# Fitting a minibinder to an HPt domain

How do you grip a surface that mixes greasy side chains, bare glycine backbone and long, charged arginines? Nonpolar patches favor close cover, while charges need water or a polar partner. That is the problem posed by a largely helical site on an HPt domain-containing protein from Chromatiaceae.

Target sequence: MTTADIKAIHDPDLALARAGGRADVRDGTLIGLLDLLDDPTRGGLLLDVDRYSRETAVCREAAHRAVGVARQAATPQLEALLVALEEALAAGDLAAAARWGQRLPAAVEAVCTVLGGNGSSGQMSD

The starting minibinder, 81 residues long: PTKKEIREELKALVDEFVAVIKNKDNPEEAKDKFRDLYDAVVAEQDDEELLDIMNDILGAVEQDHLHATVALMQYAVNYLA

Folding the sequences together gives this model.
């Protein structure tokens, strides 16, 4: 995996700028994004594609919030996927939404892998 | 409070929650400060998106999801910019 590939998953310089130059805020925001997507009462419902047809508006709002947090955390691939998902849900295109949503687990795992493999000194205590 | 005041208080709270996480401190003082801000915002603001954001933050605070709290507060700070 090249440096450019890693930055497409998580761009730490951009994340730092968006965190006001605070590395501990940057790292906390990224961990927080992952926690939001792990919580089924928040962004985590987006990993259950079967809910899209039953709860379209709730999923759209969850996608909207997740886009904003992914942007703040500088996770461009995950952000782009969430944007496509939000747009499909807003359009009522449930087939497209399901196709994008099926890719969410891998995109989230890619972020987790970069977070664990960045060689970070653990500036934020886990 | 005005949106500017809310933004500045949220920035200060982000710093407090980050310090709580880093130092493994008790979060209750920071949580109480957020609860006070939340009550003031709900009482005085009619921006529905801001109220939704504040409710999301409150949920994370009450569930002790400290990193989610930081992420959502940062989102709110940017929303209010």
């Amino acid at each position: 995996m090249t440096t450019a590939d890693i930055k497409a998953i998580h761009d730490p310089d951009l994340a730092l700028a968006r965190a006001g130059g605070r590395a501990d805020v940057r790292d906390g925001t990224l961990i927080g994004l992952l926690d939001l997507l792990d919580d089924p009462t928040r962004g985590g419902l987006l990993l259950d594609v079967d809910r899209y047809s039953r709860e379209t508006a709730v999923c759209r709002e969850a996608a909207h919030r997740a886009v904003g947090v992914a942007r703040q955390a500088a996770t461009p691939q995950l952000e782009a996927l969430l944007v496509a998902l939000e747009e499909a849900l807003a359009a009522g295109d449930l087939a497209a939404a399901a196709r994008w949503g099926q890719r969410l687990p891998a995109a989230v795992e890619a972020v987790c892998t970069v977070l664990g493999g960045n060689g970070s000194s653990g500036q934020m205590s886990d | 409070p005005t949106k500017k005041e809310i933004r500045e208080e949220l920035k200060a709270l982000v710093d407090e929650f980050v310090a709580v996480i880093k130092n493994k401190d008790n979060p209750e003082e920071a949580k109480d400060k957020f609860r006070d801000l939340y009550d003031a915002v709900v009482a005085e603001q009619d921006d529905e998106e801001l109220l939704d954001i504040m409710n999301d933050i409150l949920g994370a605070v009450e569930q002790d999801h400290l990193h989610a709290t930081v992420a959502l507060m940062q989102y709110a700070v940017n929303y209010l910019a």

Every structure here is a computer model, and every binding outcome is a prediction drawn from those models. Each candidate alters the current lead, the best design so far, and is compared with it.

## A to K at position 71

Q: What happens when lysine replaces this alanine in the binder's fourth helix?

A: Computed binding goes down sharply. A71 rests against the target's T29 and G32, whereas the lysine version cannot be placed reliably on the target. Glycine lets a neighboring helix come very close, so there is probably no room for a long, charged side chain.

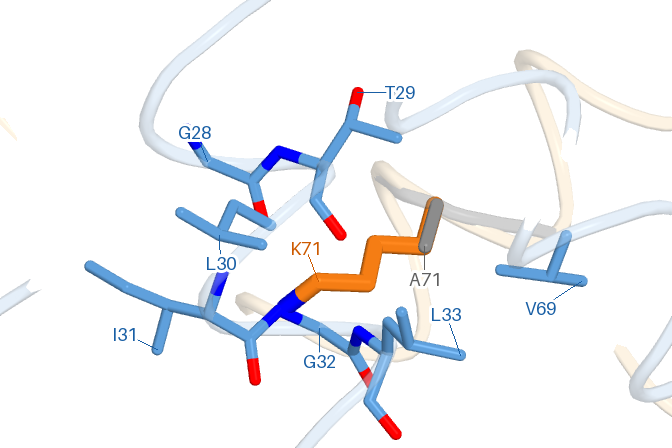
A to K at position 71, laid onto the earlier pose near target T29 and G32, with the old side chain gray, the new one orange and target residues blue. The close-ups each come from a single predicted structure, whose polar contacts are dashed; a bond that most other predictions lack is treated as absent in the text.

## Q to K at position 63

Q: How does lysine fare in place of glutamine in the binder's third helix?

A: Predicted binding goes down. Q63 only grazes target D39, T41 and R42, yet with lysine the complex becomes uncertain. Repulsion from R42 is possible, though such faint contacts do not settle the cause.

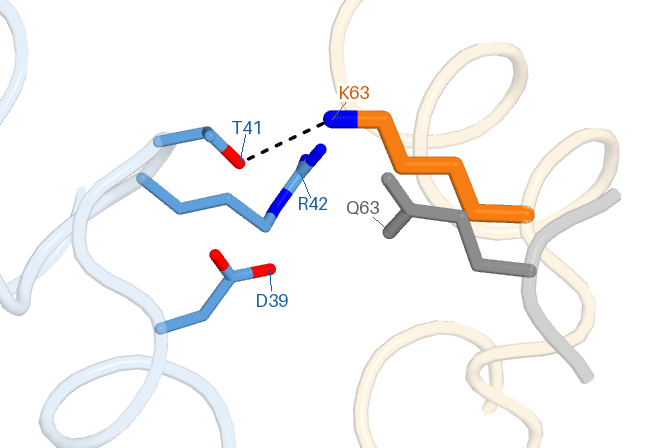
Q to K at position 63, beside target D39, T41 and R42.

## H to R at position 67

Q: What does exchanging histidine for arginine do in the fourth helix?

A: It lowers computed binding. H67 lies against target G28 and I31, and the arginine candidate has no dependable docking arrangement. A compact ring may cover this spot better than a flexible, charged chain.

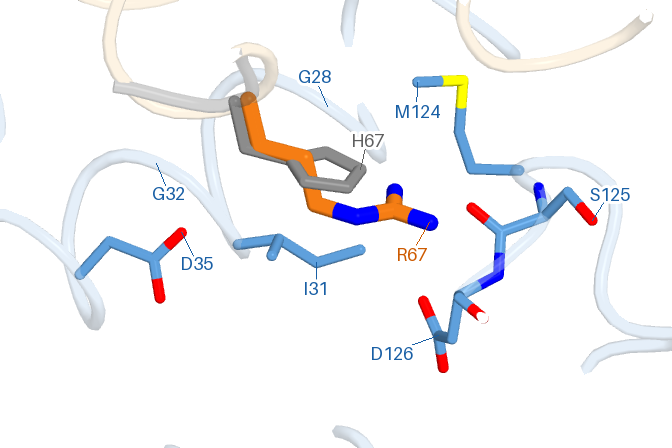
H to R at position 67, laid onto the earlier pose near target G28, I31, G32 and D35.

## A to V at position 68

Q: What if the neighboring alanine grows into a valine?

A: Computed binding goes up substantially, and this candidate becomes the current lead. A68 touches target L36; valine reaches G32 and R65 as well. Its branched, nonpolar side chain plausibly fills space that alanine leaves empty.

The whole binder also shifts. Its D52 and D56 gain hydrogen bonds to target H64, and its V70 meets target V25. Meanwhile, binder V14 and V18 give up their packing in the target's D24 and V25 region. The gain may owe something to this new seating.

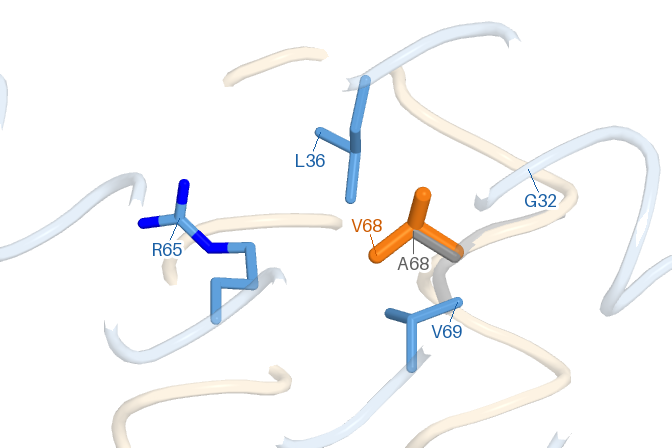
A to V at position 68, with the old binder laid onto the new pose near target G32, L36, R65 and V69.

## Q to E at position 74

Q: With V68 in place, what comes of turning this fourth-helix glutamine into glutamate?

A: Predicted binding falls steeply. Q74 fits against target A19 and V25, while glutamate only skims them, along with R18 and Q72. The two side chains have similar shapes, which suggests that a charge is costly beside this nonpolar patch.

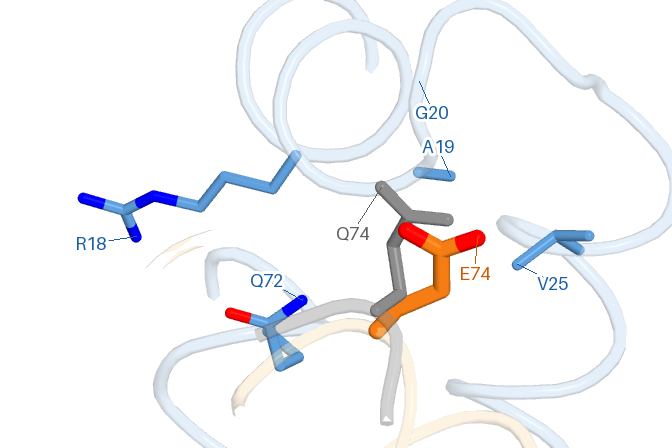
Q to E at position 74, among target R18, A19, V25 and Q72.

## Q to I at position 74

Q: And if the same glutamine becomes isoleucine?

A: Computed binding again goes far down. Where glutamine meets target A19 and V25, isoleucine yields no trustworthy complex. Charge therefore cannot explain both results; the position seems to favor glutamine's combination of reach, flexibility and a neutral polar tip.

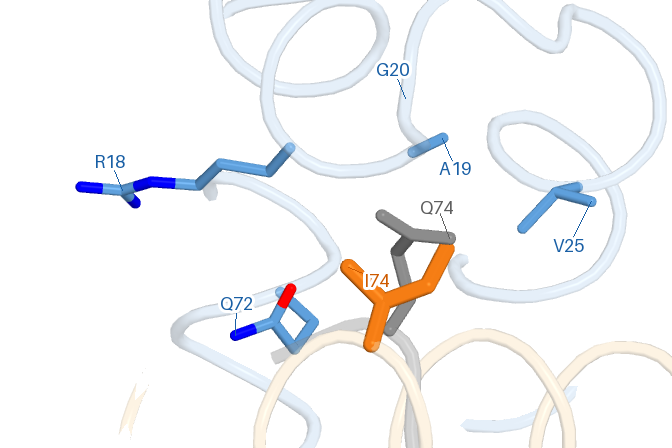
Q to I at position 74, among target R18, A19, V25 and Q72.

## H to R at position 67, alongside V68

Q: How does this histidine-to-arginine change play out in the reseated binder?

A: The computed drop in binding is large. Histidine's contacts with target G28 and I31 vanish, and arginine finds no lasting partner. The binder moves, separating its D56 from target H64, its L72 from R65 and its Q74 from V25. The ring may help position the whole interface.

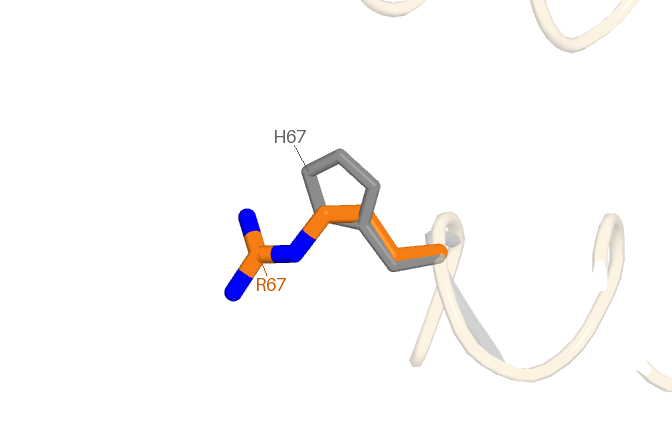
H to R at position 67, with the old binder laid onto the new pose and no target residue close enough to draw.

## D to L at position 52 and V to A at position 70

Q: What follows from pairing leucine in the third helix with alanine in the fourth?

A: Modelled binding goes down a long way. Binder D52 hydrogen-bonds to target H64 and binder V70 touches target V25, but neither replacement holds a contact. Binder L72 also loses target R65, and Y75 its hydrogen bond to R71, despite new contacts elsewhere with target R42, L36 and G32. Leucine's side chain cannot hydrogen-bond and alanine has less reach, so either change could be responsible.

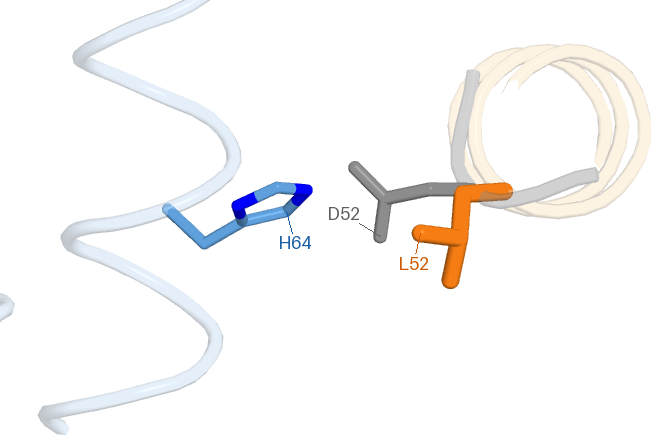
D to L at position 52, beside target H64.

## N to D at position 78

Q: Does it matter if this asparagine, late in the fourth helix, becomes aspartate?

A: Yes, computed binding goes down. N78 hydrogen-bonds to the backbone of target R18, while aspartate bonds to Q72 instead. Asparagine's side chain can donate a hydrogen bond and aspartate's normally only accepts, which may explain the switch.

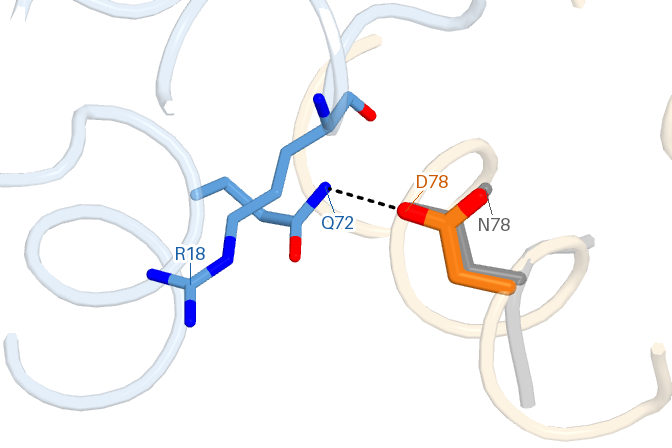
N to D at position 78, with target R18 and Q72.

## Y to E at position 75

Q: What is the effect of trading a fourth-helix tyrosine for glutamate?

A: Predicted binding goes up, and E75 joins V68 in the current lead. Tyrosine hydrogen-bonds to target R71 and leans on R71 and Q72. Glutamate keeps the Q72 contact and forms a salt bridge with R71. Pairing opposite charges apparently outweighs losing the ring.

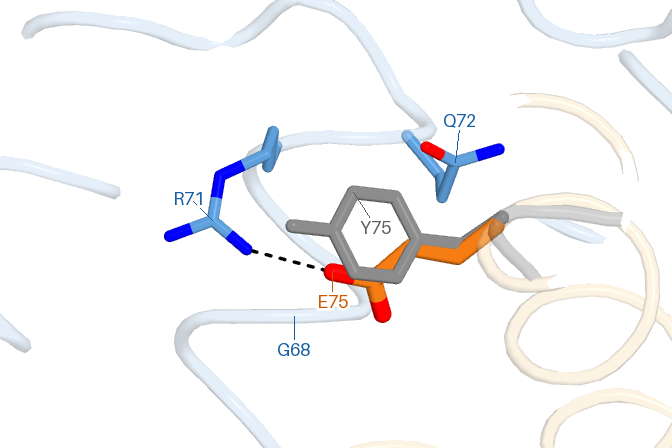
Y to E at position 75, with target G68, R71 and Q72.

## L to E at position 72

Q: How about glutamate in place of leucine, one helical turn earlier?

A: Here computed binding declines. L72 covers target R65, G68 and V69, but glutamate merely brushes R65 and V69. Contacts from binder D52 to target H64 and from D56 to R65 also go, although hydrogen bonds appear to target R42 and G28. This spot seems to need nonpolar cover, even with an arginine nearby.

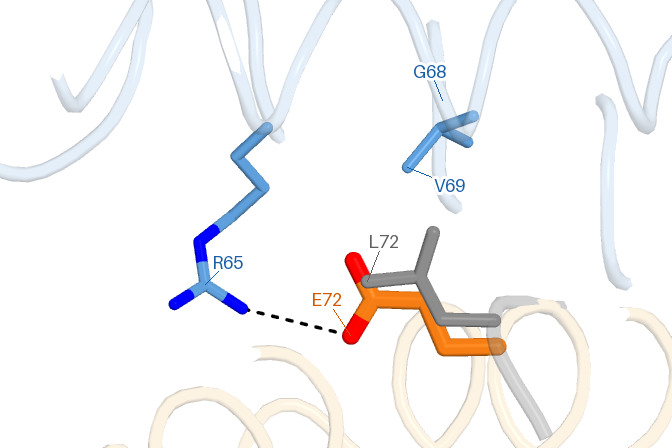
L to E at position 72, with target R65, G68 and V69.

## V to P at position 18

Q: What does proline do in place of valine in the binder's first helix?

A: It brings predicted binding down. V18 now has only glancing contact with target R22, D24 and V25, and proline still grazes the first two. So little differs at the interface that proline's tendency to disrupt helices is one possible cause.

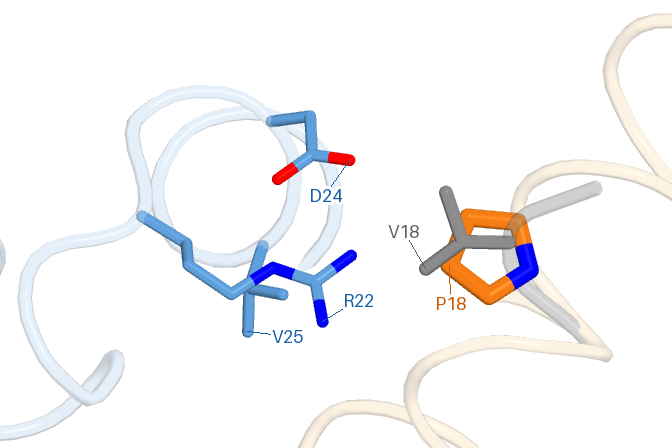
V to P at position 18, near target R22, D24 and V25.

## D to R at position 15 and E to I at position 75

Q: What if acidic residues in the first and fourth helices become arginine and isoleucine?

A: Computed binding plunges. In the current lead, D15 forms a salt bridge with target R22, and E75 with target R71. This candidate can make neither, and its placement is unreliable. Binder R15 might also repel R22, but the effects of the two changes cannot be separated.

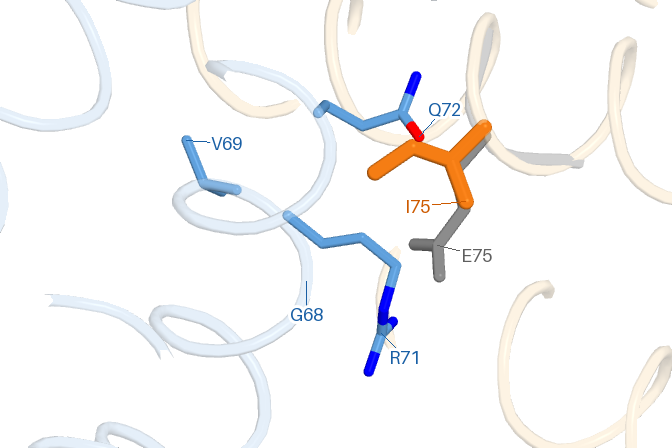
E to I at position 75, laid onto the earlier pose near target G68, V69, R71 and Q72.

## V to S at position 18

Q: How does serine compare with the first-helix valine?

A: Binding goes down in the prediction. Serine makes the same light contacts with target R22, D24 and V25, so these do not explain the loss. Since proline loses too, valine's nonpolar bulk may help support the binder's own structure.

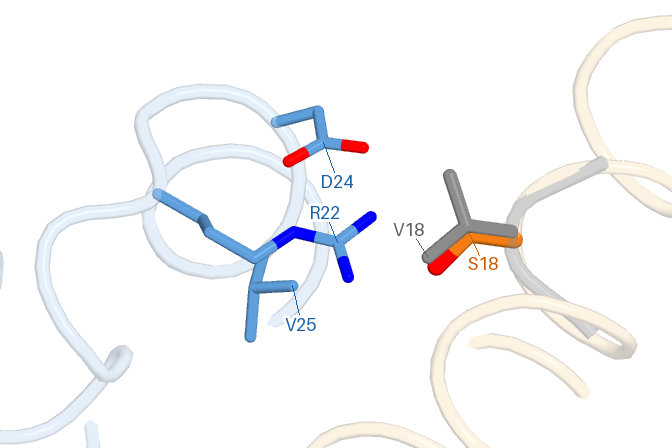
V to S at position 18, near target R22, D24 and V25.

## P to M at position 1 and K to E at position 4

Q: What comes of methionine at the binder's tip and glutamate early in its first helix?

A: Computed binding rises, and both changes enter the current lead. Neither position stays in touch with the target before or after, so contacts offer no explanation. A more negative binder might suit this arginine-rich site, but neither change is tested alone.

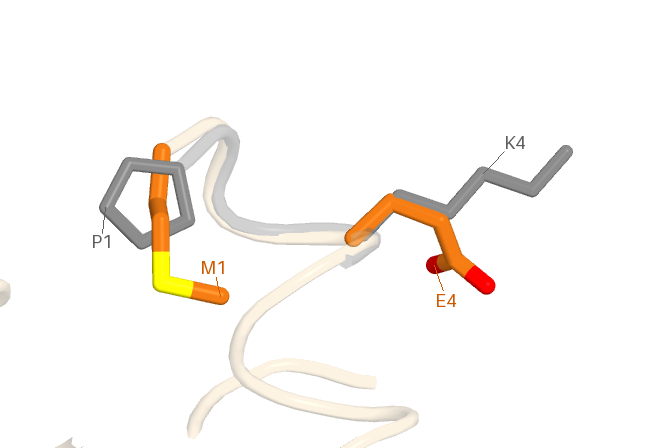
P to M at position 1 and K to E at position 4, with no target residue close enough to draw.

## H to N at position 65

Q: What happens when a histidine in the loop before the fourth helix becomes asparagine?

A: Predicted binding holds about level, so the current lead keeps H65. Histidine skims target L36, whereas asparagine hydrogen-bonds to target D35, and binder V68 picks up target V69. The new bond may simply replace bonds to water.

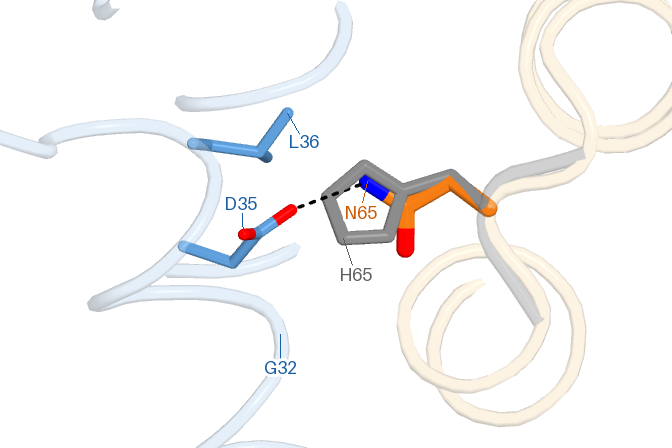
H to N at position 65, with target G32, D35 and L36.

## The resulting design

The best design overall carries M1, E4, V68 and E75. Its computed binding is far above that of the start, and its interface is predicted with confidence.

Final sequence: MTKEEIREELKALVDEFVAVIKNKDNPEEAKDKFRDLYDAVVAEQDDEELLDIMNDILGAVEQDHLHVTVALMQEAVNYLA

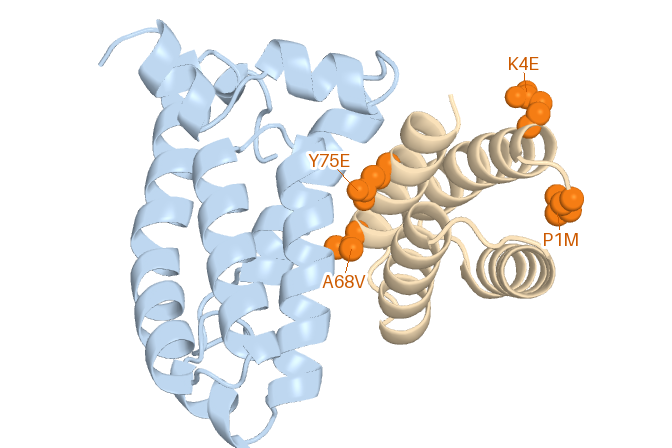
The whole final complex, with the target pale blue, the binder pale orange and side chains that differ from the start as orange spheres.

## What this target wants

The predictions favor a fourth helix that fits closely over the target's glycines and their nonpolar neighbors. That means histidine at binder position 67 against G28 and I31, valine at 68 against G32 and L36, a small alanine at 71 against T29, and leucine at 72 across R65, G68 and V69. Binder V70 and Q74 cover target V25, and the neutral amide of N78 reaches the backbone of target R18.

Around this core, the models favor acidic side chains with specific partners: binder D15 with target R22, and D52 and D56 with target H64. Glutamate is also preferred at 75, beside target R71 and Q72, although its salt bridge is not evident in the final model.

The changes to avoid, by these predictions, are long positive side chains at 63, 67 or 71, negative charge at 72, 74 or 78, isoleucine at 74, and proline or serine at 18. A nearby arginine is not reason enough to add an acid where a neutral side chain already fits.